Researcher: The target is a radical SAM protein from the Terrabacteria group, possibly a single domain of it. The site spans helices and neighbouring loops, and the binder is an antibody Fv.

The target sequence is MSDKGPKELDPRWTSQVTDEMKAEVAAKAVDGKITCPVLRKYAEDKGVAYKVAGAAADMQGIRVHNCDLGCF

The starting design is VH: QVQLVQSGAEVKKPGASVKVSCKASGYTSLLYNINWMRQAPGQGLEWMGWISLYSGETTYADKFQGRVTFTLDTSISTAYMELSRLRSDDTAVYYCAREELLEPTAYTIAIWGQGTLVTVSS VL: DVVMTQSPLSLPVTLGQPASISCRSSQSLVDSDGDTELHWYLQKPGQSPQLLIYEASNRFSGVPDRFSGSGSGTDFTLKISRVEAEDVGVYYCMQDLQAPYTFGQGTKLEIK

Predicted structure:
Amino acid sequence: MSDKGPKELDPRWTSQVTDEMKAEVAAKAVDGKITCPVLRKYAEDKGVAYKVAGAAADMQGIRVHNCDLGCF
Amino acid sequence: QVQLVQSGAEVKKPGASVKVSCKASGYTSLLYNINWMRQAPGQGLEWMGWISLYSGETTYADKFQGRVTFTLDTSISTAYMELSRLRSDDTAVYYCAREELLEPTAYTIAIWGQGTLVTVSS
Amino acid sequence: DVVMTQSPLSLPVTLGQPASISCRSSQSLVDSDGDTELHWYLQKPGQSPQLLIYEASNRFSGVPDRFSGSGSGTDFTLKISRVEAEDVGVYYCMQDLQAPYTFGQGTKLEIK
Repeated sequence: MSDKGPKELDPRWTSQVTDEMKAEVAAKAVDGKITCPVLRKYAEDKGVAYKVAGAAADMQGIRVHNCDLGCF
Repeated sequence: QVQLVQSGAEVKKPGASVKVSCKASGYTSLLYNINWMRQAPGQGLEWMGWISLYSGETTYADKFQGRVTFTLDTSISTAYMELSRLRSDDTAVYYCAREELLEPTAYTIAIWGQGTLVTVSS
Repeated sequence: DVVMTQSPLSLPVTLGQPASISCRSSQSLVDSDGDTELHWYLQKPGQSPQLLIYEASNRFSGVPDRFSGSGSGTDFTLKISRVEAEDVGVYYCMQDLQAPYTFGQGTKLEIK
């Protein structure tokens, strides 16, 4: 691991991310972004923890936003 | 449901190594981590690390780094923990345990093996 | 490392009476998503630990409703409203917010 890697990824969650999941999350992103409600629904449908779905987005460089508004 | 069945008790001399197996029976997903803990006689629980069933990636507690190795044989749904250069204070019951997705926000250790007593004596 | 401190370490209780166990962490157990990574386990005599409460306050499947967990941040409590004989054993709190995952010292509950 480099001393100054571009992101610190938590291996507890990234170790559960498959290539399929990376592709599926990327397909739901628009302009490199995905909303919390969309990502959470993806996690629920896929049967993985929210943190695993978040790790999939992070590994793809996809920004997650609108988490507070996703309570609806 | 999923059960974790561990190998039997072992008696070892100082300086030896031990390899404990942990076999999943019932339905098993490769997307879960197997954690290893130990418990010395009359003492509390101590976490040793985990291995990803999907990627084989490992994390070891610093205390065990360099002496412990976790491995997998996915063809028989079995995880292994090998501890080398045993000392008498390695005498303990060793547990494997699987994390479980309890809710989309909740992922923690829920399923435990029965434990394997390892006794290290001269 | 996150230090987990339980009290009391020994808890003799009269059958049918309430019991309360405290767990304190050396730092907040709330993660960046707002989830609390504090869990309670019971190890009955001669058995493996079993999960009782996850994320401070949620009962695991099959756990009787006389068990409840509460607390936030660094201070947590496990309560048993009416202790039964089957509740005897050692209770552990555990954090898995960050490696190394750490357990409290354990609280041995006994019927007096």

How do they meet?

Modeller: Numbering runs sequentially along each chain, and binder residues carry a VH or VL label. Target R12 sits among VH W50, VH E99, VL D96 and VL Y101. The VH loops also reach target S15, Q16 and the stretch from V48 to Y50, while VL aspartates pair with target K51. All structures and binding effects here are computed, and none is measured. Each mutant is compared with the template, the best design so far.

Researcher: What happens with VH Y107W, in CDR-H3?

Modeller: It ranks far lower. The tyrosine lies against target W13 and Q16, hydrogen-bonds to Q16, and bonds through its backbone to target R12. The mutant has no reliable pose, so I can only infer that the larger indole fits this space poorly.

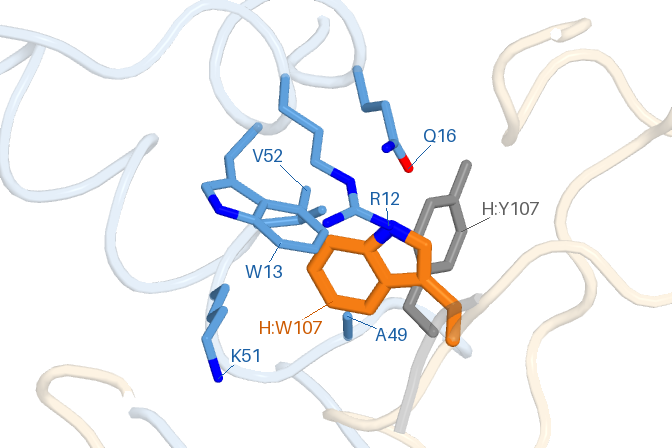
VH Y107W overlaid on the template pose near target R12, W13 and Q16, with the old side chain gray, the new one orange and target residues blue. The close-ups each come from a single predicted structure, whose polar contacts are dashed; a bond that most other predictions lack is treated as absent in the text.

Researcher: And VH Y32S, in CDR-H1?

Modeller: Predicted affinity decreases. The tyrosine has no stable contact with the target and the mutant's placement is uncertain, so contacts don't explain this. The ring may help support the loop.

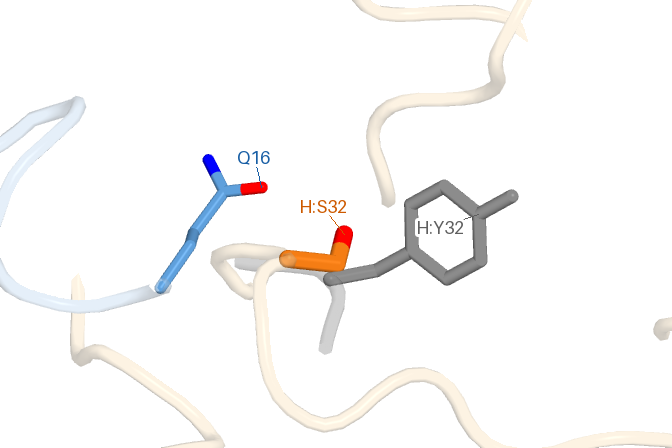
VH Y32S overlaid on the template pose, with target Q16.

Researcher: How does VH T105V, in CDR-H3, fare?

Modeller: It scores below the template. Threonine rests against target Y50, and the valine version cannot be placed with confidence. The side chains are similar in shape, which suggests that the hydroxyl matters, perhaps by suiting a partly exposed position.

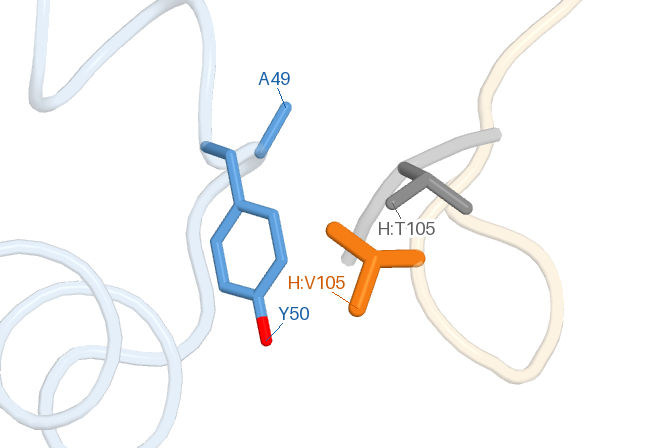
VH T105V overlaid on the template pose, beside target A49 and Y50.

Researcher: What about VH L101N, in the same loop?

Modeller: It is predicted to diminish binding sharply. Leucine covers target V48 and A49, both nonpolar. No dependable pose emerges with asparagine, whose shorter, polar side chain is probably a poor match for that patch.

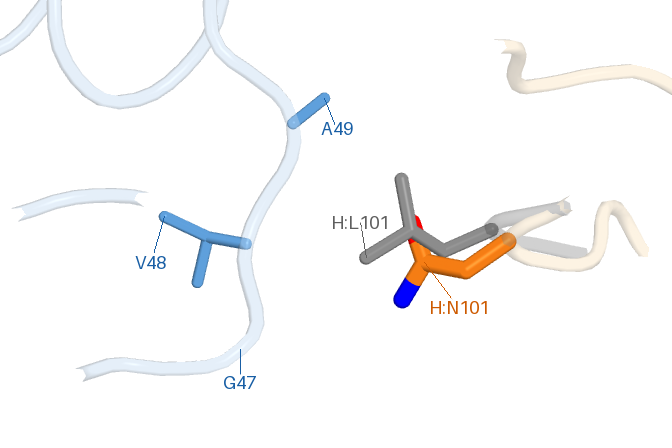
VH L101N overlaid on the template pose, near target G47, V48 and A49.

Researcher: What does VH N33W do in CDR-H1?

Modeller: This mutant is expected to be a much weaker binder. Asparagine only grazes target R12, S15 and Q16, but light contact need not mean spare room. Tryptophan may crowd the helix, though there is no trustworthy pose to confirm that.

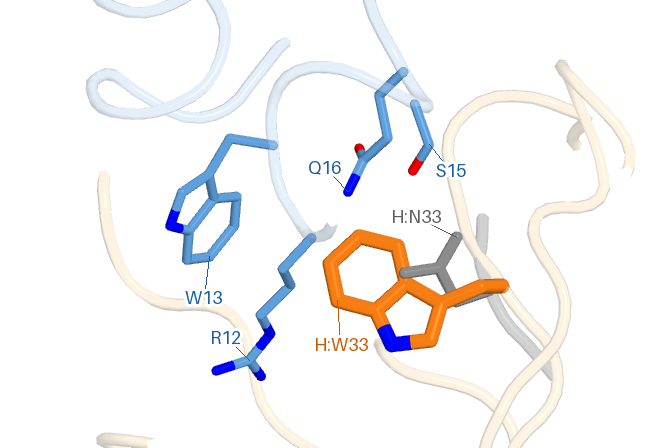
VH N33W overlaid on the template pose, beside target R12, S15 and Q16.

Researcher: And VH P104V, in CDR-H3?

Modeller: It scores far below the template. Proline sits against target Y50, and their backbones share a hydrogen bond. The mutant's pose is unresolved. Valine could in principle make that bond too, so the likelier loss is the ring that holds the loop in shape.

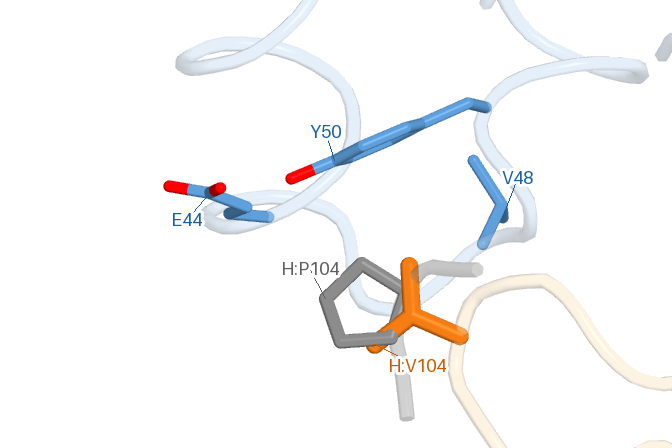
VH P104V with target E44, V48 and Y50.

Researcher: What is the result for VH L101V?

Modeller: It ranks lower, again without a reliable pose. Valine is nonpolar but shorter than leucine, and may not reach target V48 and A49 as well. Alongside the larger drop with asparagine, this suggests that both reach and hydrophobicity count.

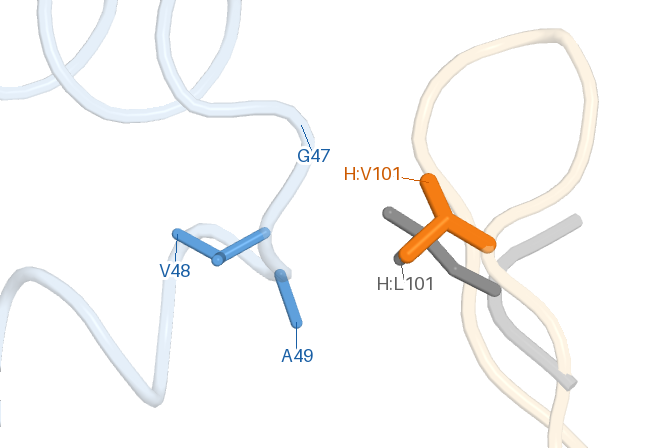
VH L101V with target G47, V48 and A49.

Researcher: How about VL E37Y, in CDR-L1?

Modeller: Predicted affinity increases, and this mutant becomes the template. Glutamate only brushes target K51, while tyrosine brushes target R12 and W13 as well. No firm contact explains the gain, though the ring may fill some space between those side chains.

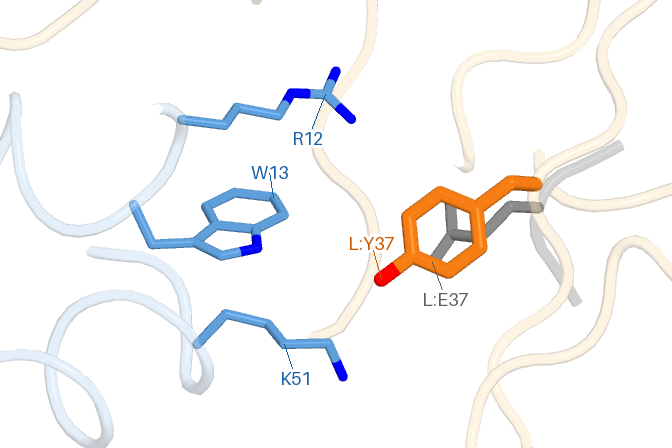
VL E37Y with target R12, W13 and K51.

Researcher: What happens with VH Y107Q?

Modeller: It is predicted to boost binding and is carried forward. Glutamine keeps the backbone bond to target R12, the hydrogen bond to Q16 and the packing against W13. It gives up packing against target R12 and Q16 and touches A49. Nearby, VH N33 gains hydrogen bonds to target S15 and the R12 backbone, and VH E99 bonds to target Q16. A slimmer side chain may let the loops settle closer to the helix, which would also fit the tryptophan result.

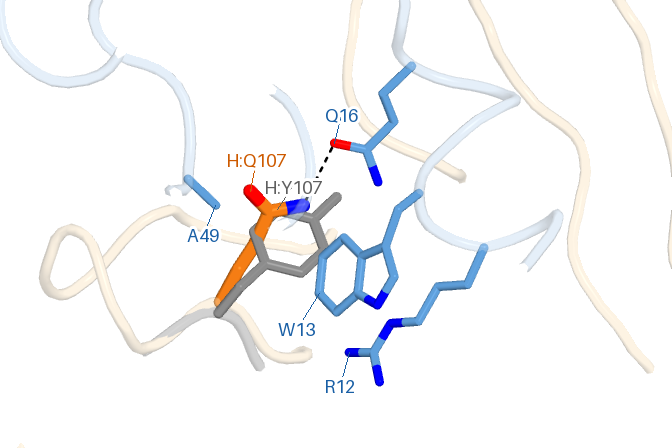
VH Y107Q with target R12, W13, Q16 and A49.

Researcher: And VH L31I together with VH I34M, both in CDR-H1?

Modeller: The pair scores above the template, so both changes stay. Isoleucine at VH 31 leans on target M21 just as leucine does, and neither residue at VH 34 has a lasting target contact. The contacts offer no clear explanation, and neither change can be credited alone.

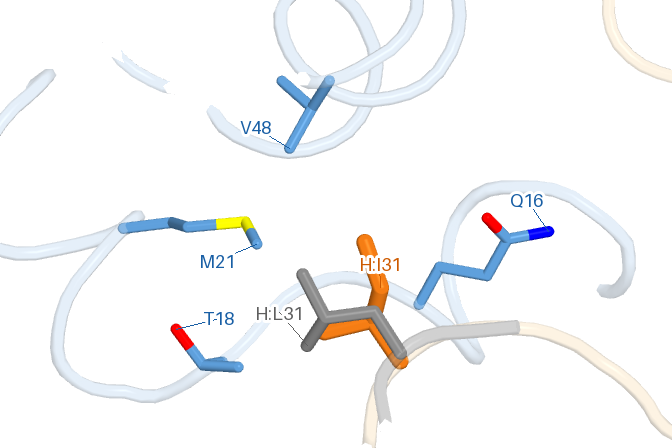
VH L31I with target Q16, T18, M21 and V48.

Researcher: What about VH E57D in CDR-H2 with VH E99L in CDR-H3?

Modeller: Predicted affinity decreases steeply, and the pose becomes uncertain. VH E57 only skims target P11 and S15, whereas VH E99 forms a salt bridge with target R12 and a hydrogen bond with Q16. A leucine side chain can do neither, making it the likelier cause, although the pair doesn't isolate it.

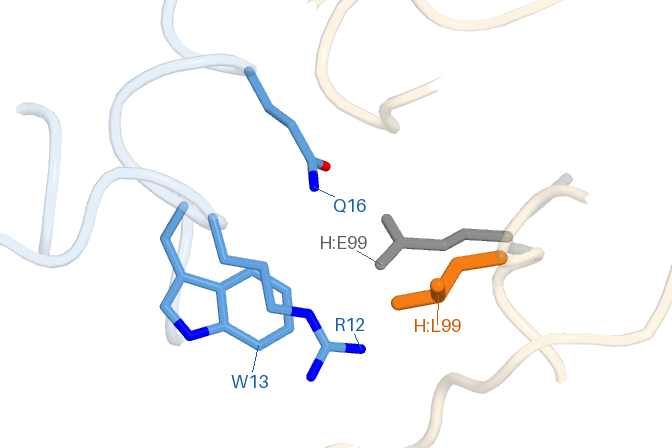
VH E99L overlaid on the template pose, near target R12, W13 and Q16.

Researcher: How does VL D96S, in CDR-L3, compare?

Modeller: It ranks far lower. Serine retains the backbone hydrogen bond to target R12 but loses the aspartate's salt bridge and packing. VH Q107 also loses its backbone bond to that arginine. The negative charge seems to help position R12 for its other partners.

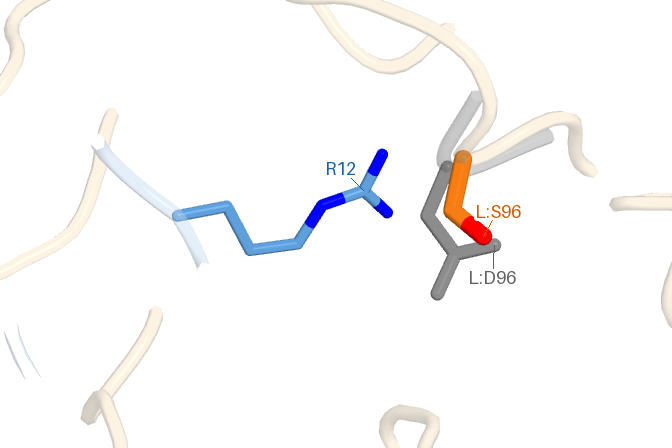
VL D96S with target R12.

Researcher: And VH T105S?

Modeller: It ranks about level, and the template keeps threonine. Serine still lies against target Y50, and VH Q107 picks up a contact with target A49 that comes and goes between designs. Given the valine result, the hydroxyl appears more important here than the methyl group.

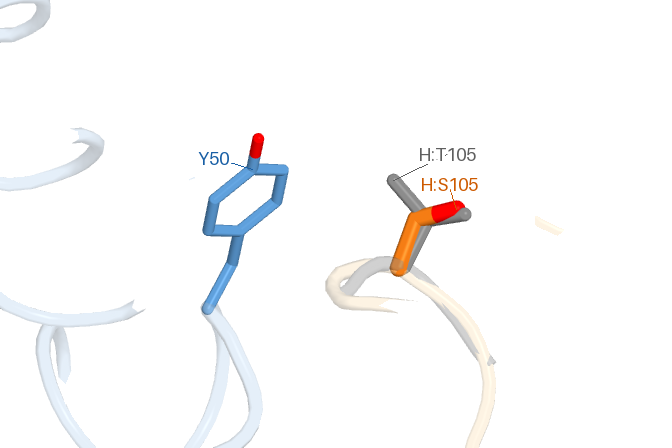
VH T105S with target Y50.

Researcher: What does VL D33H do in CDR-L1?

Modeller: Predicted affinity is essentially unchanged, so the template stays. Histidine gives up the salt bridge to target K51, remains against target F72 and adds a hydrogen bond to the F72 backbone. Meanwhile VL Y37 gains a hydrogen bond to K51. These new bonds plausibly offset the lost charge pair.

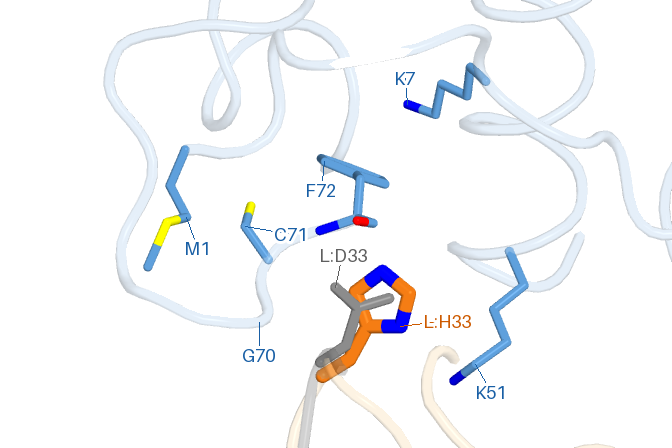
VL D33H with target K51 and F72.

Researcher: How about VH N33V with VH S52K, across CDR-H1 and CDR-H2?

Modeller: That mutant is expected to be a far weaker binder. In the template, VH N33 hydrogen-bonds to target S15 and the R12 backbone, and VH S52 to the S15 backbone. The mutant has no settled pose. Valine lacks a polar group and lysine is probably too long, so either or both could be responsible.

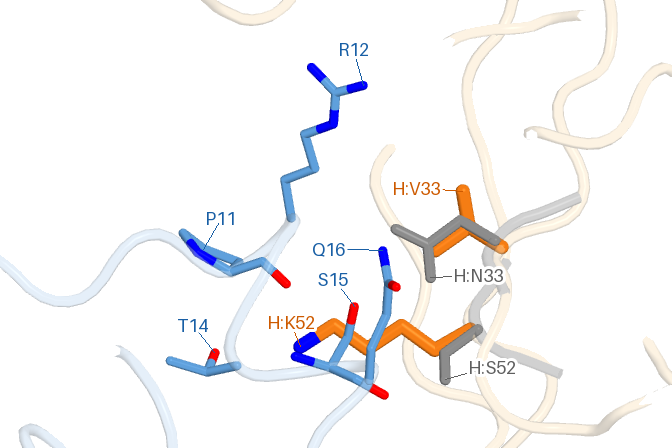
VH N33V and VH S52K overlaid on the template pose, near target R12, S15 and Q16.

Researcher: What is the result for VL Y101L, in CDR-L3?

Modeller: It is predicted to diminish binding. Tyrosine both flanks target R12 and hydrogen-bonds to it, while leucine makes no consistent target contact. VH W50 also loses its packing against target P11 and S15, so the tyrosine may help organize this part of the interface.

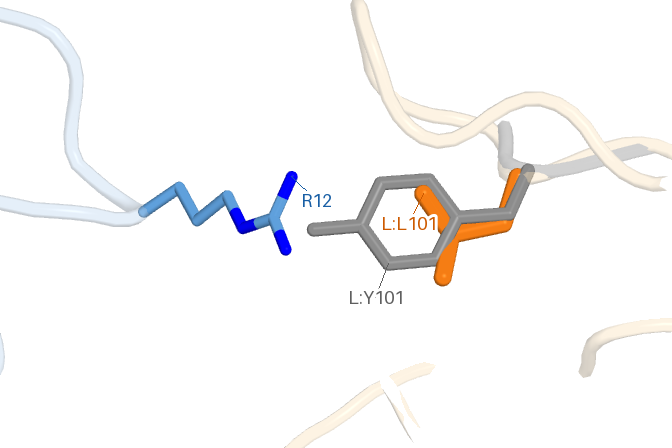
VL Y101L with target R12.

Researcher: And VH Y54K, in CDR-H2, with VL Y101H?

Modeller: They score far below the template. VH Y54 lies over target V17 and T18 and hydrogen-bonds to the D19 backbone, and lysine keeps only the T18 contact. Histidine at VL 101 scarcely reaches target R12, and VH E99 loses its bond to target Q16. Both positions shed contacts, so their shares of the drop cannot be separated.

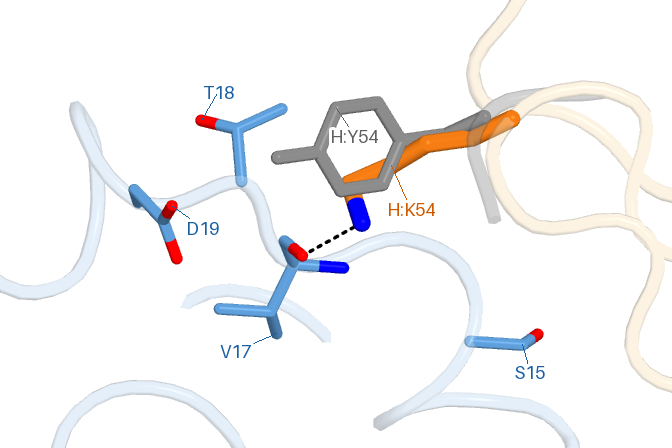
VH Y54K with target S15, V17, T18 and D19.

Researcher: Which design is best overall?

Modeller: The template carrying VL E37Y, VH Y107Q, VH L31I and VH I34M. It ranks far higher than the start, and its interface is predicted with confidence.

Its sequence is VH: QVQLVQSGAEVKKPGASVKVSCKASGYTSLIYNMNWMRQAPGQGLEWMGWISLYSGETTYADKFQGRVTFTLDTSISTAYMELSRLRSDDTAVYYCAREELLEPTAQTIAIWGQGTLVTVSS VL: DVVMTQSPLSLPVTLGQPASISCRSSQSLVDSDGDTYLHWYLQKPGQSPQLLIYEASNRFSGVPDRFSGSGSGTDFTLKISRVEAEDVGVYYCMQDLQAPYTFGQGTKLEIK

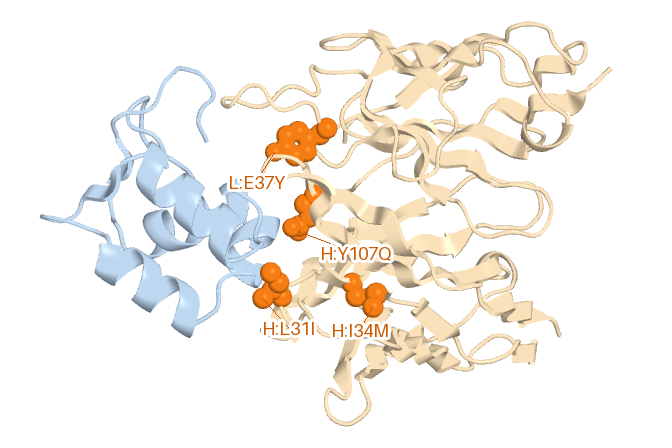
The whole final complex, with the target pale blue, the binder pale orange and side chains that differ from the start as orange spheres.

Researcher: So what does this target want from a binder?

Modeller: The predictions favor an acidic and aromatic pocket around target R12, with carboxylates at VH 99 and VL 96, tyrosine at VL 101 and tryptophan at VH 50. Along target S15 and Q16, they favor modestly sized hydrogen-bonding side chains: VH N33, VH S52 and VH Q107. Beyond those, VH Y54 covers target V17 and T18, and VH I31 meets target M21.

Around target V48 to Y50, the preference is for leucine at VH 101, proline at VH 104 and a small hydroxyl side chain at VH 105. Target K51 pairs with VL D31, D33 and D35, although VL 33 tolerates histidine, and tyrosine is preferred to glutamate at nearby VL 37.

The predictions argue against removing the charge or the tyrosine beside target R12, placing tryptophan at VH 33 or VH 107, shortening VH L101 or replacing the proline with valine. They also favor keeping VH Y32, even though it has no stable contact with the target.